The starting design is a 114-residue nanobody directed at an F5/8 type C domain-containing protein from Pseudomonadota.

Target sequence: MAKILVTKYENQADATVCEVAYESQADLCWYETPYEQQAQGDAKWLFVDYESQASFKIFKVKYEGQADIKAFQVKYPEQAGWRNAAHKFVGKMG

Starting nanobody: QVQLVETGGGLVQPGGSLRLSCTASGFDFPLFSMTWYRQAPGKQRELVAVIKRGDGATNYTDSVRGRFTISRDNTKNMVYLQMNSLKPEDTAVYYCNVNDDDSWGQGTQVTVSS

Backbone model:
Amino acid sequence: MAKILVTKYENQADATVCEVAYESQADLCWYETPYEQQAQGDAKWLFVDYESQASFKIFKVKYEGQADIKAFQVKYPEQAGWRNAAHKFVGKMG
Amino acid sequence: QVQLVETGGGLVQPGGSLRLSCTASGFDFPLFSMTWYRQAPGKQRELVAVIKRGDGATNYTDSVRGRFTISRDNTKNMVYLQMNSLKPEDTAVYYCNVNDDDSWGQGTQVTVSS
């Protein structure tokens, strides 16, 4: 269950994430859900406000060269998933 | 508070080399990735090279790949940029920074001119 905290500082986060302009550039295509029961796996994200609620913590970065994960937000949950199946964070976010 | 001091810039002929240094303070340096940026007159600041926290993995913008090398010394809180095979298009003020921090040093001027 991917309960995602956006951190203020890099040292607080499990990974750095850069939003990319195109799905073809992404390691992970993610879907935002407001419902905990829909936040299954790595790619369906429920944003949380506190570290105690989070399954995974991210720090947002401006440049792809700074990112552990290149991410692209999708509109439909069936589009969500890893595009890089060998990524070191596969199975680690949920 | 974050403080960053860049040194090592200068005037060099095309094909020459320079080594930039960055002294960082005000944060727990080994726990943060560090980035060199550059800004030429009239252009936006651009990413040049990144060195990650932890394993020290590096990344470079395409125009400098193979010519520039970023490195760090966590015991001295220093980041370096070795710049080889310099070209006139590398002329810029170079800055180091920690990810997404708004605290910038004065930078160091690199001028590559024949």

Residues are numbered sequentially along each chain, not by an antibody scheme. All structures and outcomes here are computed, and none has been measured in an experiment.

The nanobody sits against short helices, strands and loops of the target. Its CDR1 residues Leu31, Phe32 and Ser33 cover the target's Glu10 and Asn11, while Lys52 and Arg53 of CDR2 reach nearby acidic side chains and backbone. The binder's Thr35 and Val50, with framework residues Tyr37 and Leu47, meet the target around Tyr63 and Gln66. From CDR3, Asn99 touches the target's Glu10 and Phe59. Each design below is made from, and compared with, the best so far, called the incumbent.

## Design 1: S33R

The binder's Ser33 hydrogen-bonds to the target's Glu10 through both backbone and side chain. What does S33R do?

Predicted binding is greatly reduced, and the model finds no reliable pose. Arginine complements glutamate in charge, but is probably too long for a spot where serine already reaches its partner.

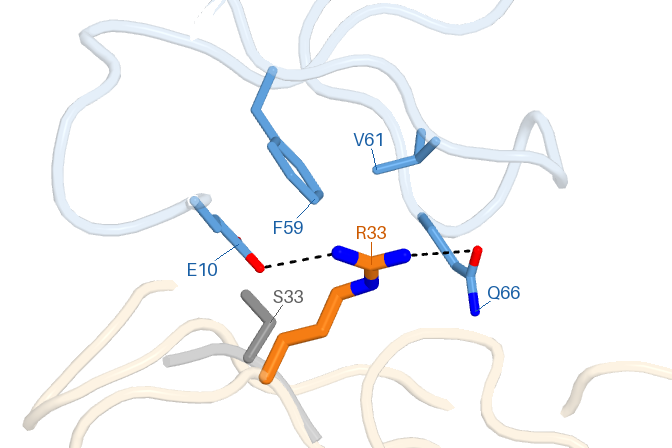
S33R beside the target's Glu10, Phe59, Val61 and Gln66, with the old side chain gray, the new one orange and target residues blue. Only one of the repeated predictions is pictured each time, with dashes for its possible hydrogen bonds; the description keeps to bonds found in a majority of the models.

## Design 2: T35E/R53K

The binder's Thr35 hydrogen-bonds to the target's Gln66. Arg53 lies against the target's Glu10, forms a salt bridge with it, and bonds to the backbone of Glu10 and Ala13. How does T35E/R53K fare?

It underperforms badly in silico, leaving the placement uncertain. Lysine keeps the charge but lacks arginine's broad array of hydrogen-bond donors, and glutamate may crowd Gln66. Either mutation could be responsible.

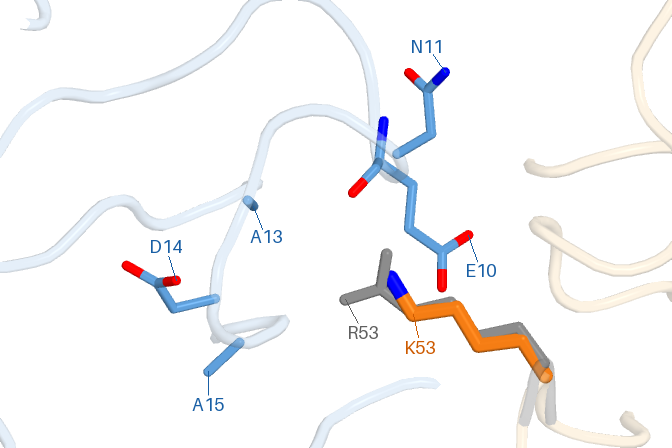
R53K near the target's Glu10, Asn11, Ala13, Asp14 and Ala15.

## Design 3: L31T

Leu31 of the binder rests against the target's Asn11. What follows from L31T?

Predicted binding is improved, and this design becomes the incumbent. Thr31 keeps the packing and adds a hydrogen bond to Asn11, while the neighboring Phe32 gains contact with the target's Tyr9. A small hydroxyl-bearing side chain seems to suit the polar amide better than leucine does.

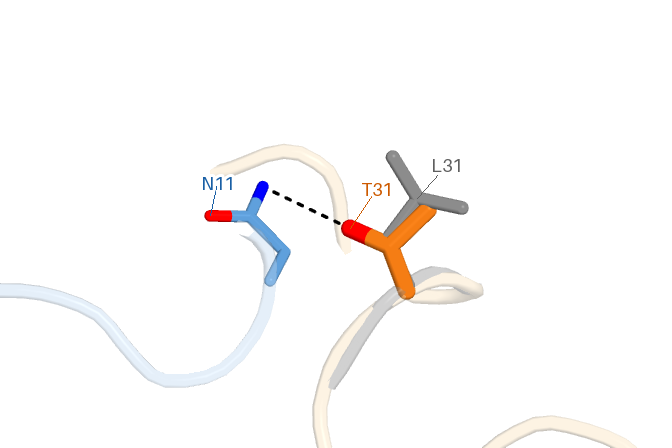
L31T next to the target's Asn11.

## Design 4: K52S

In the incumbent, Lys52 forms a salt bridge with the target's Asp68 and hydrogen-bonds to its Thr16 and the backbone of Gln66. What is the effect of K52S?

The design underperforms in silico. Ser52 makes no lasting contact with the target, presumably because it has neither the reach nor the charge to engage these partners.

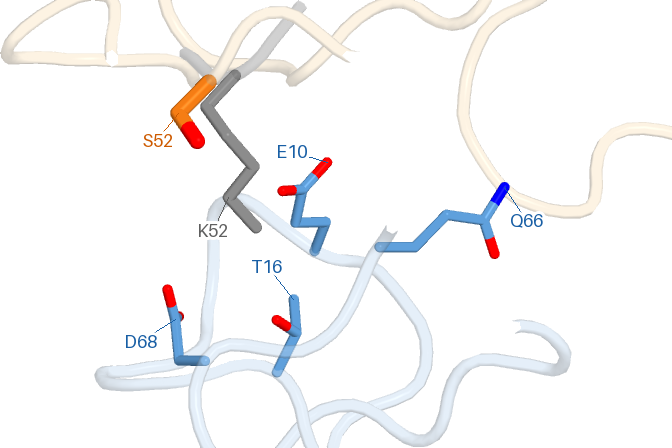
K52S with the target's Glu10, Thr16, Gln66 and Asp68.

## Design 5: K52F/R53T

The binder's Lys52 engages the target's Thr16, Gln66 and Asp68, and Arg53 holds Glu10 and the Ala13 backbone. What happens with K52F/R53T?

Predicted binding is sharply reduced, and no trustworthy complex emerges. Two positive charges disappear opposite an acidic patch, which is the likely cause, although the share of each mutation is unknown.

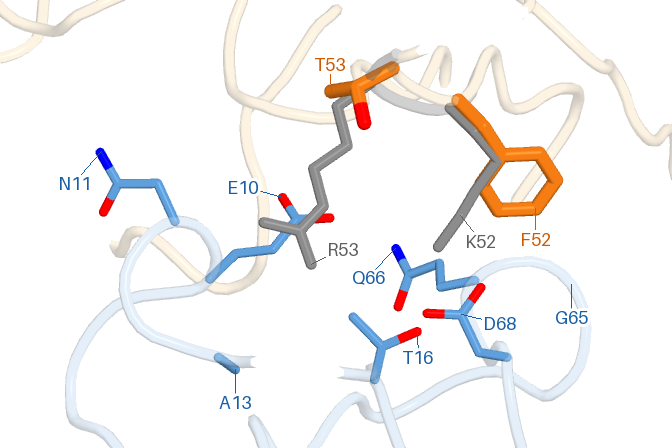
K52F/R53T laid onto the earlier pose, near the target's Glu10, Thr16, Gln66 and Asp68.

## Design 6: T31S/D100Y

The binder's Thr31 packs and hydrogen-bonds with the target's Asn11, while Asp100 in CDR3 only grazes the target from Phe59 to Lys62. How does T31S/D100Y compare?

It outperforms the incumbent in silico and replaces it. Tyr100 packs against the target's Tyr9, Ser31 keeps the hydrogen bond without the packing, and the binder's Asn99 loses its bond to Glu10. The aromatic contact could explain the gain, but this comparison alone cannot separate the mutations.

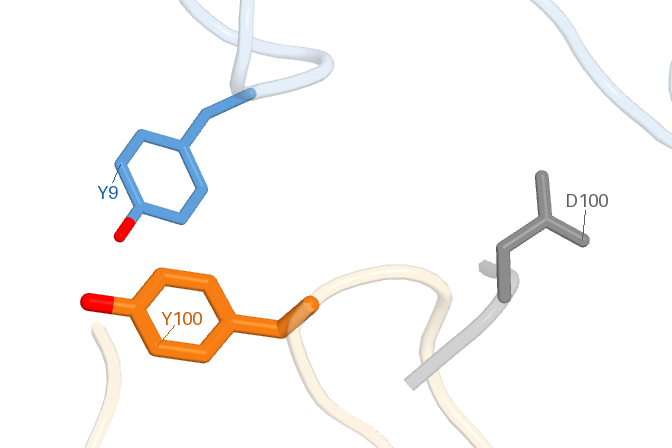
D100Y beside the target's Tyr9, with the old binder laid onto the new pose.

## Design 7: F32L

The binder's Phe32 lies across the target's Tyr9, Glu10 and Asn11. What comes of F32L?

Predicted binding is much reduced, with no dependable pose. Leucine is also hydrophobic, but it probably cannot cover this stretch as a flat ring does.

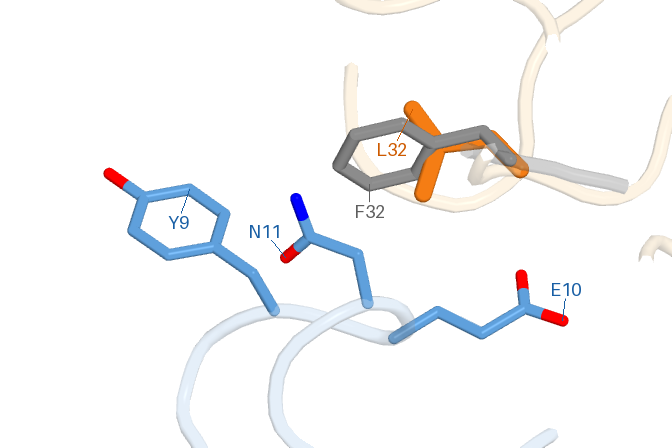
F32L against the target's Tyr9, Glu10 and Asn11.

## Design 8: S31I

The incumbent's Ser31 hydrogen-bonds to the target's Asn11. What does S31I bring?

The design underperforms by a wide margin in silico and cannot be placed with confidence. Isoleucine is branched like threonine but has no hydroxyl, so it likely puts extra bulk against the amide while giving up the bond.

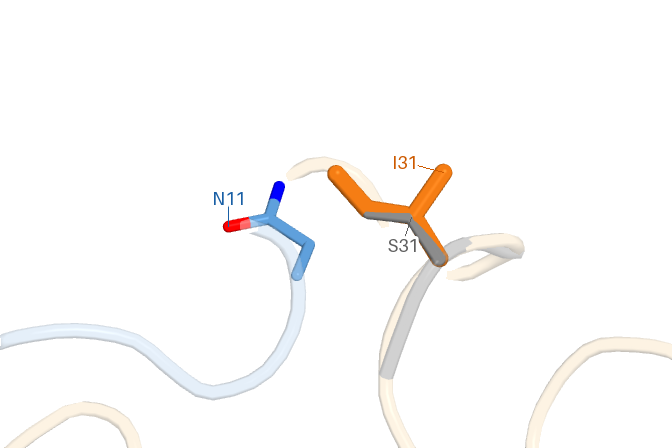
S31I laid onto the earlier pose, beside the target's Asn11.

## Design 9: F32W

Phe32 presents the binder's ring to the target's Tyr9, Glu10 and Asn11. How does F32W perform?

Predicted binding is strongly reduced. Trp32 touches the same residues, but the binder's Ser31 loses its hydrogen bond to Asn11. The larger ring may nudge CDR1 out of position, so keeping the same neighbors need not mean keeping the same fit.

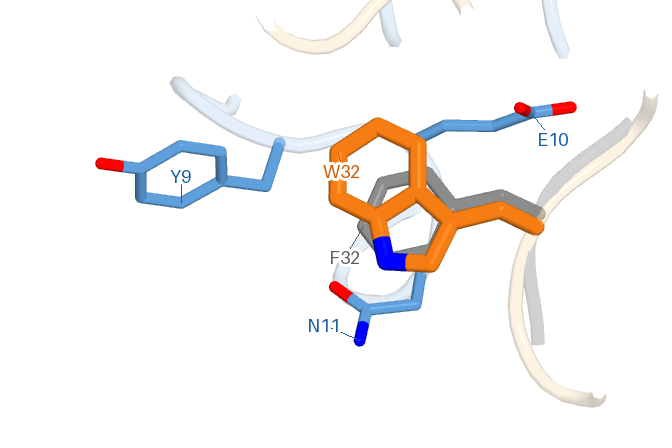
F32W with the target's Tyr9, Glu10 and Asn11.

## Design 10: T35L/V50I

The binder's Thr35 hydrogen-bonds to the target's Gln66, and Val50 sits against Gly65 and Gln66. What is the result of T35L/V50I?

It underperforms heavily in silico. Both new side chains touch the target, but position 35 no longer hydrogen-bonds. The binder's Tyr37 and Leu47 also lose their contacts with Gln66, and Lys52 its bond to Thr16. Together, the larger residues probably crowd the space around Gln66, though neither can be blamed alone.

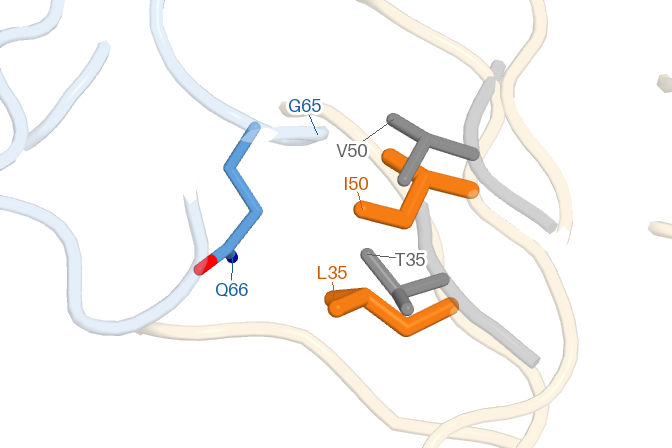
T35L/V50I around the target's Gly65 and Gln66.

## Design 11: S31L

Ser31 gives the binder a hydrogen bond to the target's Asn11. What happens when S31L restores the starting residue?

Predicted binding is greatly reduced, and the pose becomes uncertain. As with isoleucine, the missing hydroxyl is a plausible cause. Leucine did pack on Asn11 in the starting design, however, and the contacts do not explain why it costs so much alongside Tyr100.

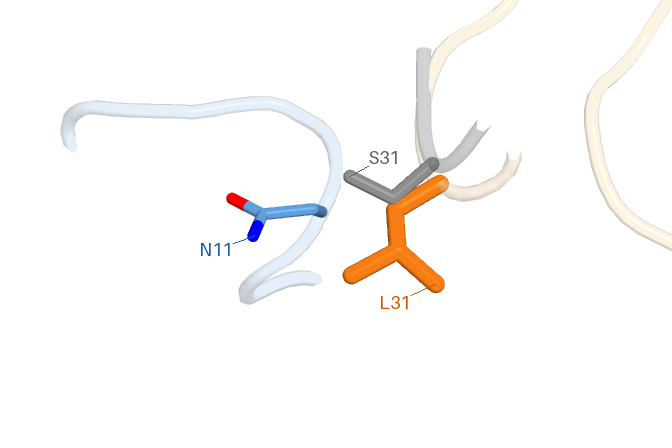
S31L next to the target's Asn11.

## Design 12: S31T

The binder's Ser31 meets the target's Asn11 through a hydrogen bond alone. Where does S31T leave the design?

Predicted binding is improved, making this the new incumbent. Thr31 keeps the bond and regains the packing on Asn11, probably through its methyl group. This design differs from design 3 only by D100Y and ranks above it, so the tyrosine can now take credit for the gain in design 6.

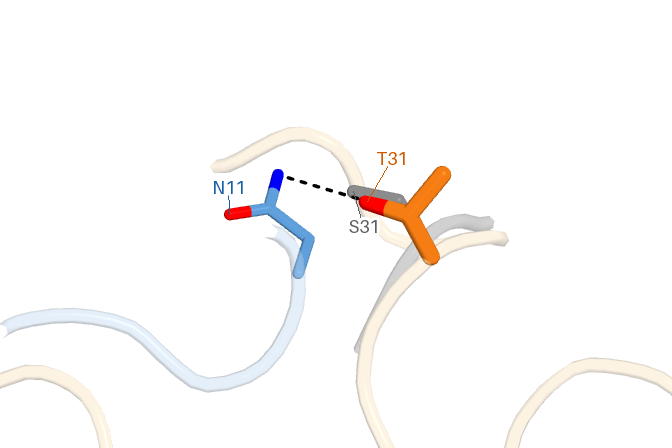
S31T beside the target's Asn11.

## Design 13: F32K

In the incumbent, Phe32 still covers the target's Tyr9, Glu10 and Asn11. What does F32K do?

It underperforms severely in silico, yielding no credible pose. Lysine could in principle pair with Glu10, but a flexible, charged chain seems a poor substitute for a ring of phenylalanine's size and shape.

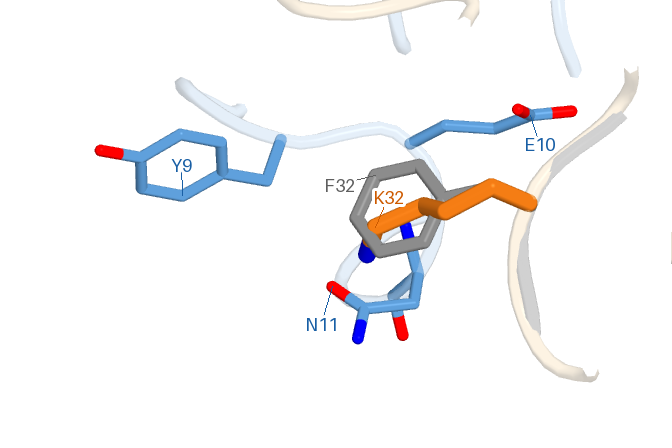
F32K laid onto the earlier pose, near the target's Tyr9, Glu10 and Asn11.

## Design 14: Y100S

The binder's Tyr100 rests on the target's Tyr9. What follows from Y100S?

Predicted binding is reduced. Ser100 has no consistent partner on the target, and the binder's Asn99 stops packing against Phe59. Since serine also carries a hydroxyl, tyrosine's value probably lies in its ring and reach.

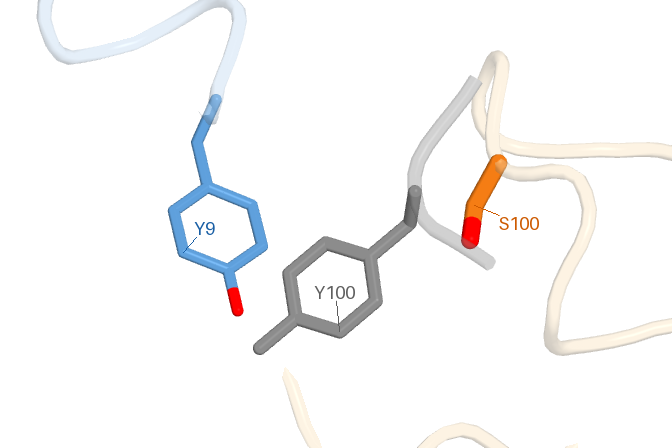
Y100S near the target's Tyr9.

## Design 15: S33D

The binder's Ser33 bonds to the target's Glu10 by backbone and side chain. How does S33D fare?

The design underperforms markedly in silico, and the model settles on no firm placement. Aspartate probably repels Glu10 and cannot donate the side-chain hydrogen bond. With arginine also doing poorly, this position appears to favor a small, neutral donor.

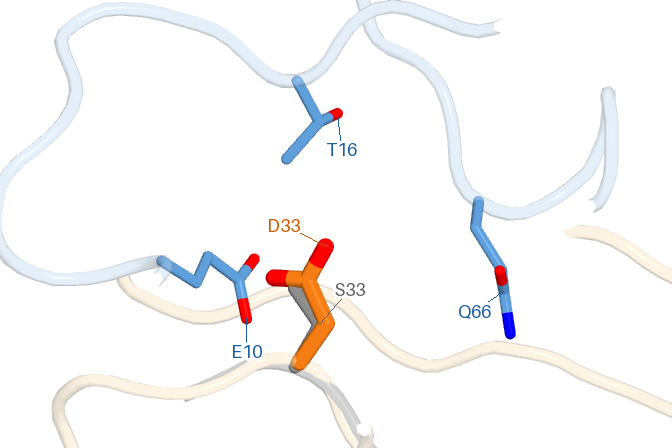
S33D laid onto the earlier pose, with the target's Glu10, Thr16 and Gln66.

## Design 16: V50Q

Val50 of the binder nestles against the target's Gly65 and Gln66. What is the effect of V50Q?

Predicted binding is much reduced. Gln50 touches Gln66 but no longer Gly65, while the binder's Thr35 loses its bond to Gln66 and Leu47 its contact with Tyr63. A longer, polar side chain seems to disturb a close fit shared among several residues.

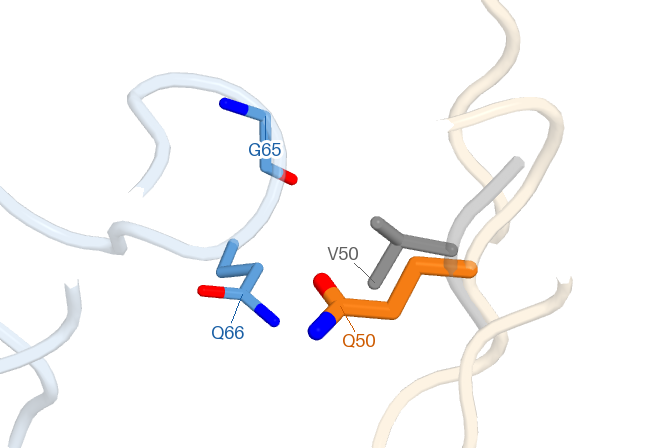
V50Q against the target's Gly65 and Gln66.

## Design 17: Y100E

The incumbent's Tyr100 packs ring against ring with the target's Tyr9. How does Y100E compare?

It underperforms in silico. Glu100 leaves Tyr9, forms a salt bridge with the target's Lys62, and both packs and hydrogen-bonds with Tyr63. The binder's Asn99 trades a bond to Gln66 for one to Glu10. The new polar contacts may not repay the cost of shedding water and losing the aromatic packing.

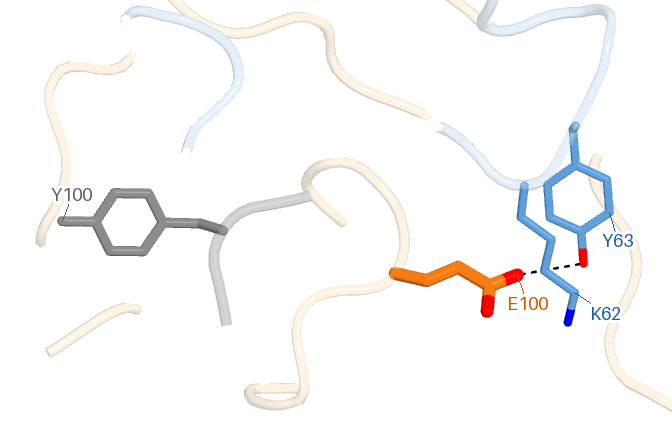
Y100E with the target's Lys62 and Tyr63, the old binder laid onto the new pose.

## What the target wants from a binder

The best overall is design 12, which carries L31T/D100Y relative to the start. Its predicted binding is greatly improved, and its interface is modelled with confidence.

Its sequence: QVQLVETGGGLVQPGGSLRLSCTASGFDFPTFSMTWYRQAPGKQRELVAVIKRGDGATNYTDSVRGRFTISRDNTKNMVYLQMNSLKPEDTAVYYCNVNYDDSWGQGTQVTVSS

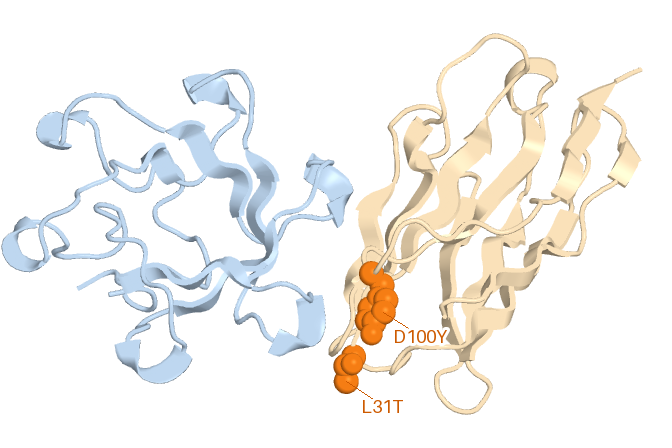
The whole final complex, with the target pale blue, the binder pale orange and the side chains that differ from the start as orange spheres.

Along the target's Tyr9, Glu10 and Asn11, the predictions favor threonine at binder position 31 for both hydrogen bonding and packing, phenylalanine at 32 for a ring of fitting size, serine at 33 as a small donor, and tyrosine at 100 to meet Tyr9. Opposite the target's Glu10 and Asp68, they favor the long, positive Lys52 and Arg53, although Arg53 was never changed alone. Around the target's Gln66, they favor compact Val50 and hydrogen-bonding Thr35, the latter also changed only in pairs. The binder's Tyr37, Leu47, Asn59 and Asn99 complete the modelled interface but were not varied.

The predictions argue against large aliphatic residues at 31, a bigger ring or no ring at 32, either charge at 33, extra bulk around Gln66, loss of positive charge in CDR2, and a small or acidic residue at 100.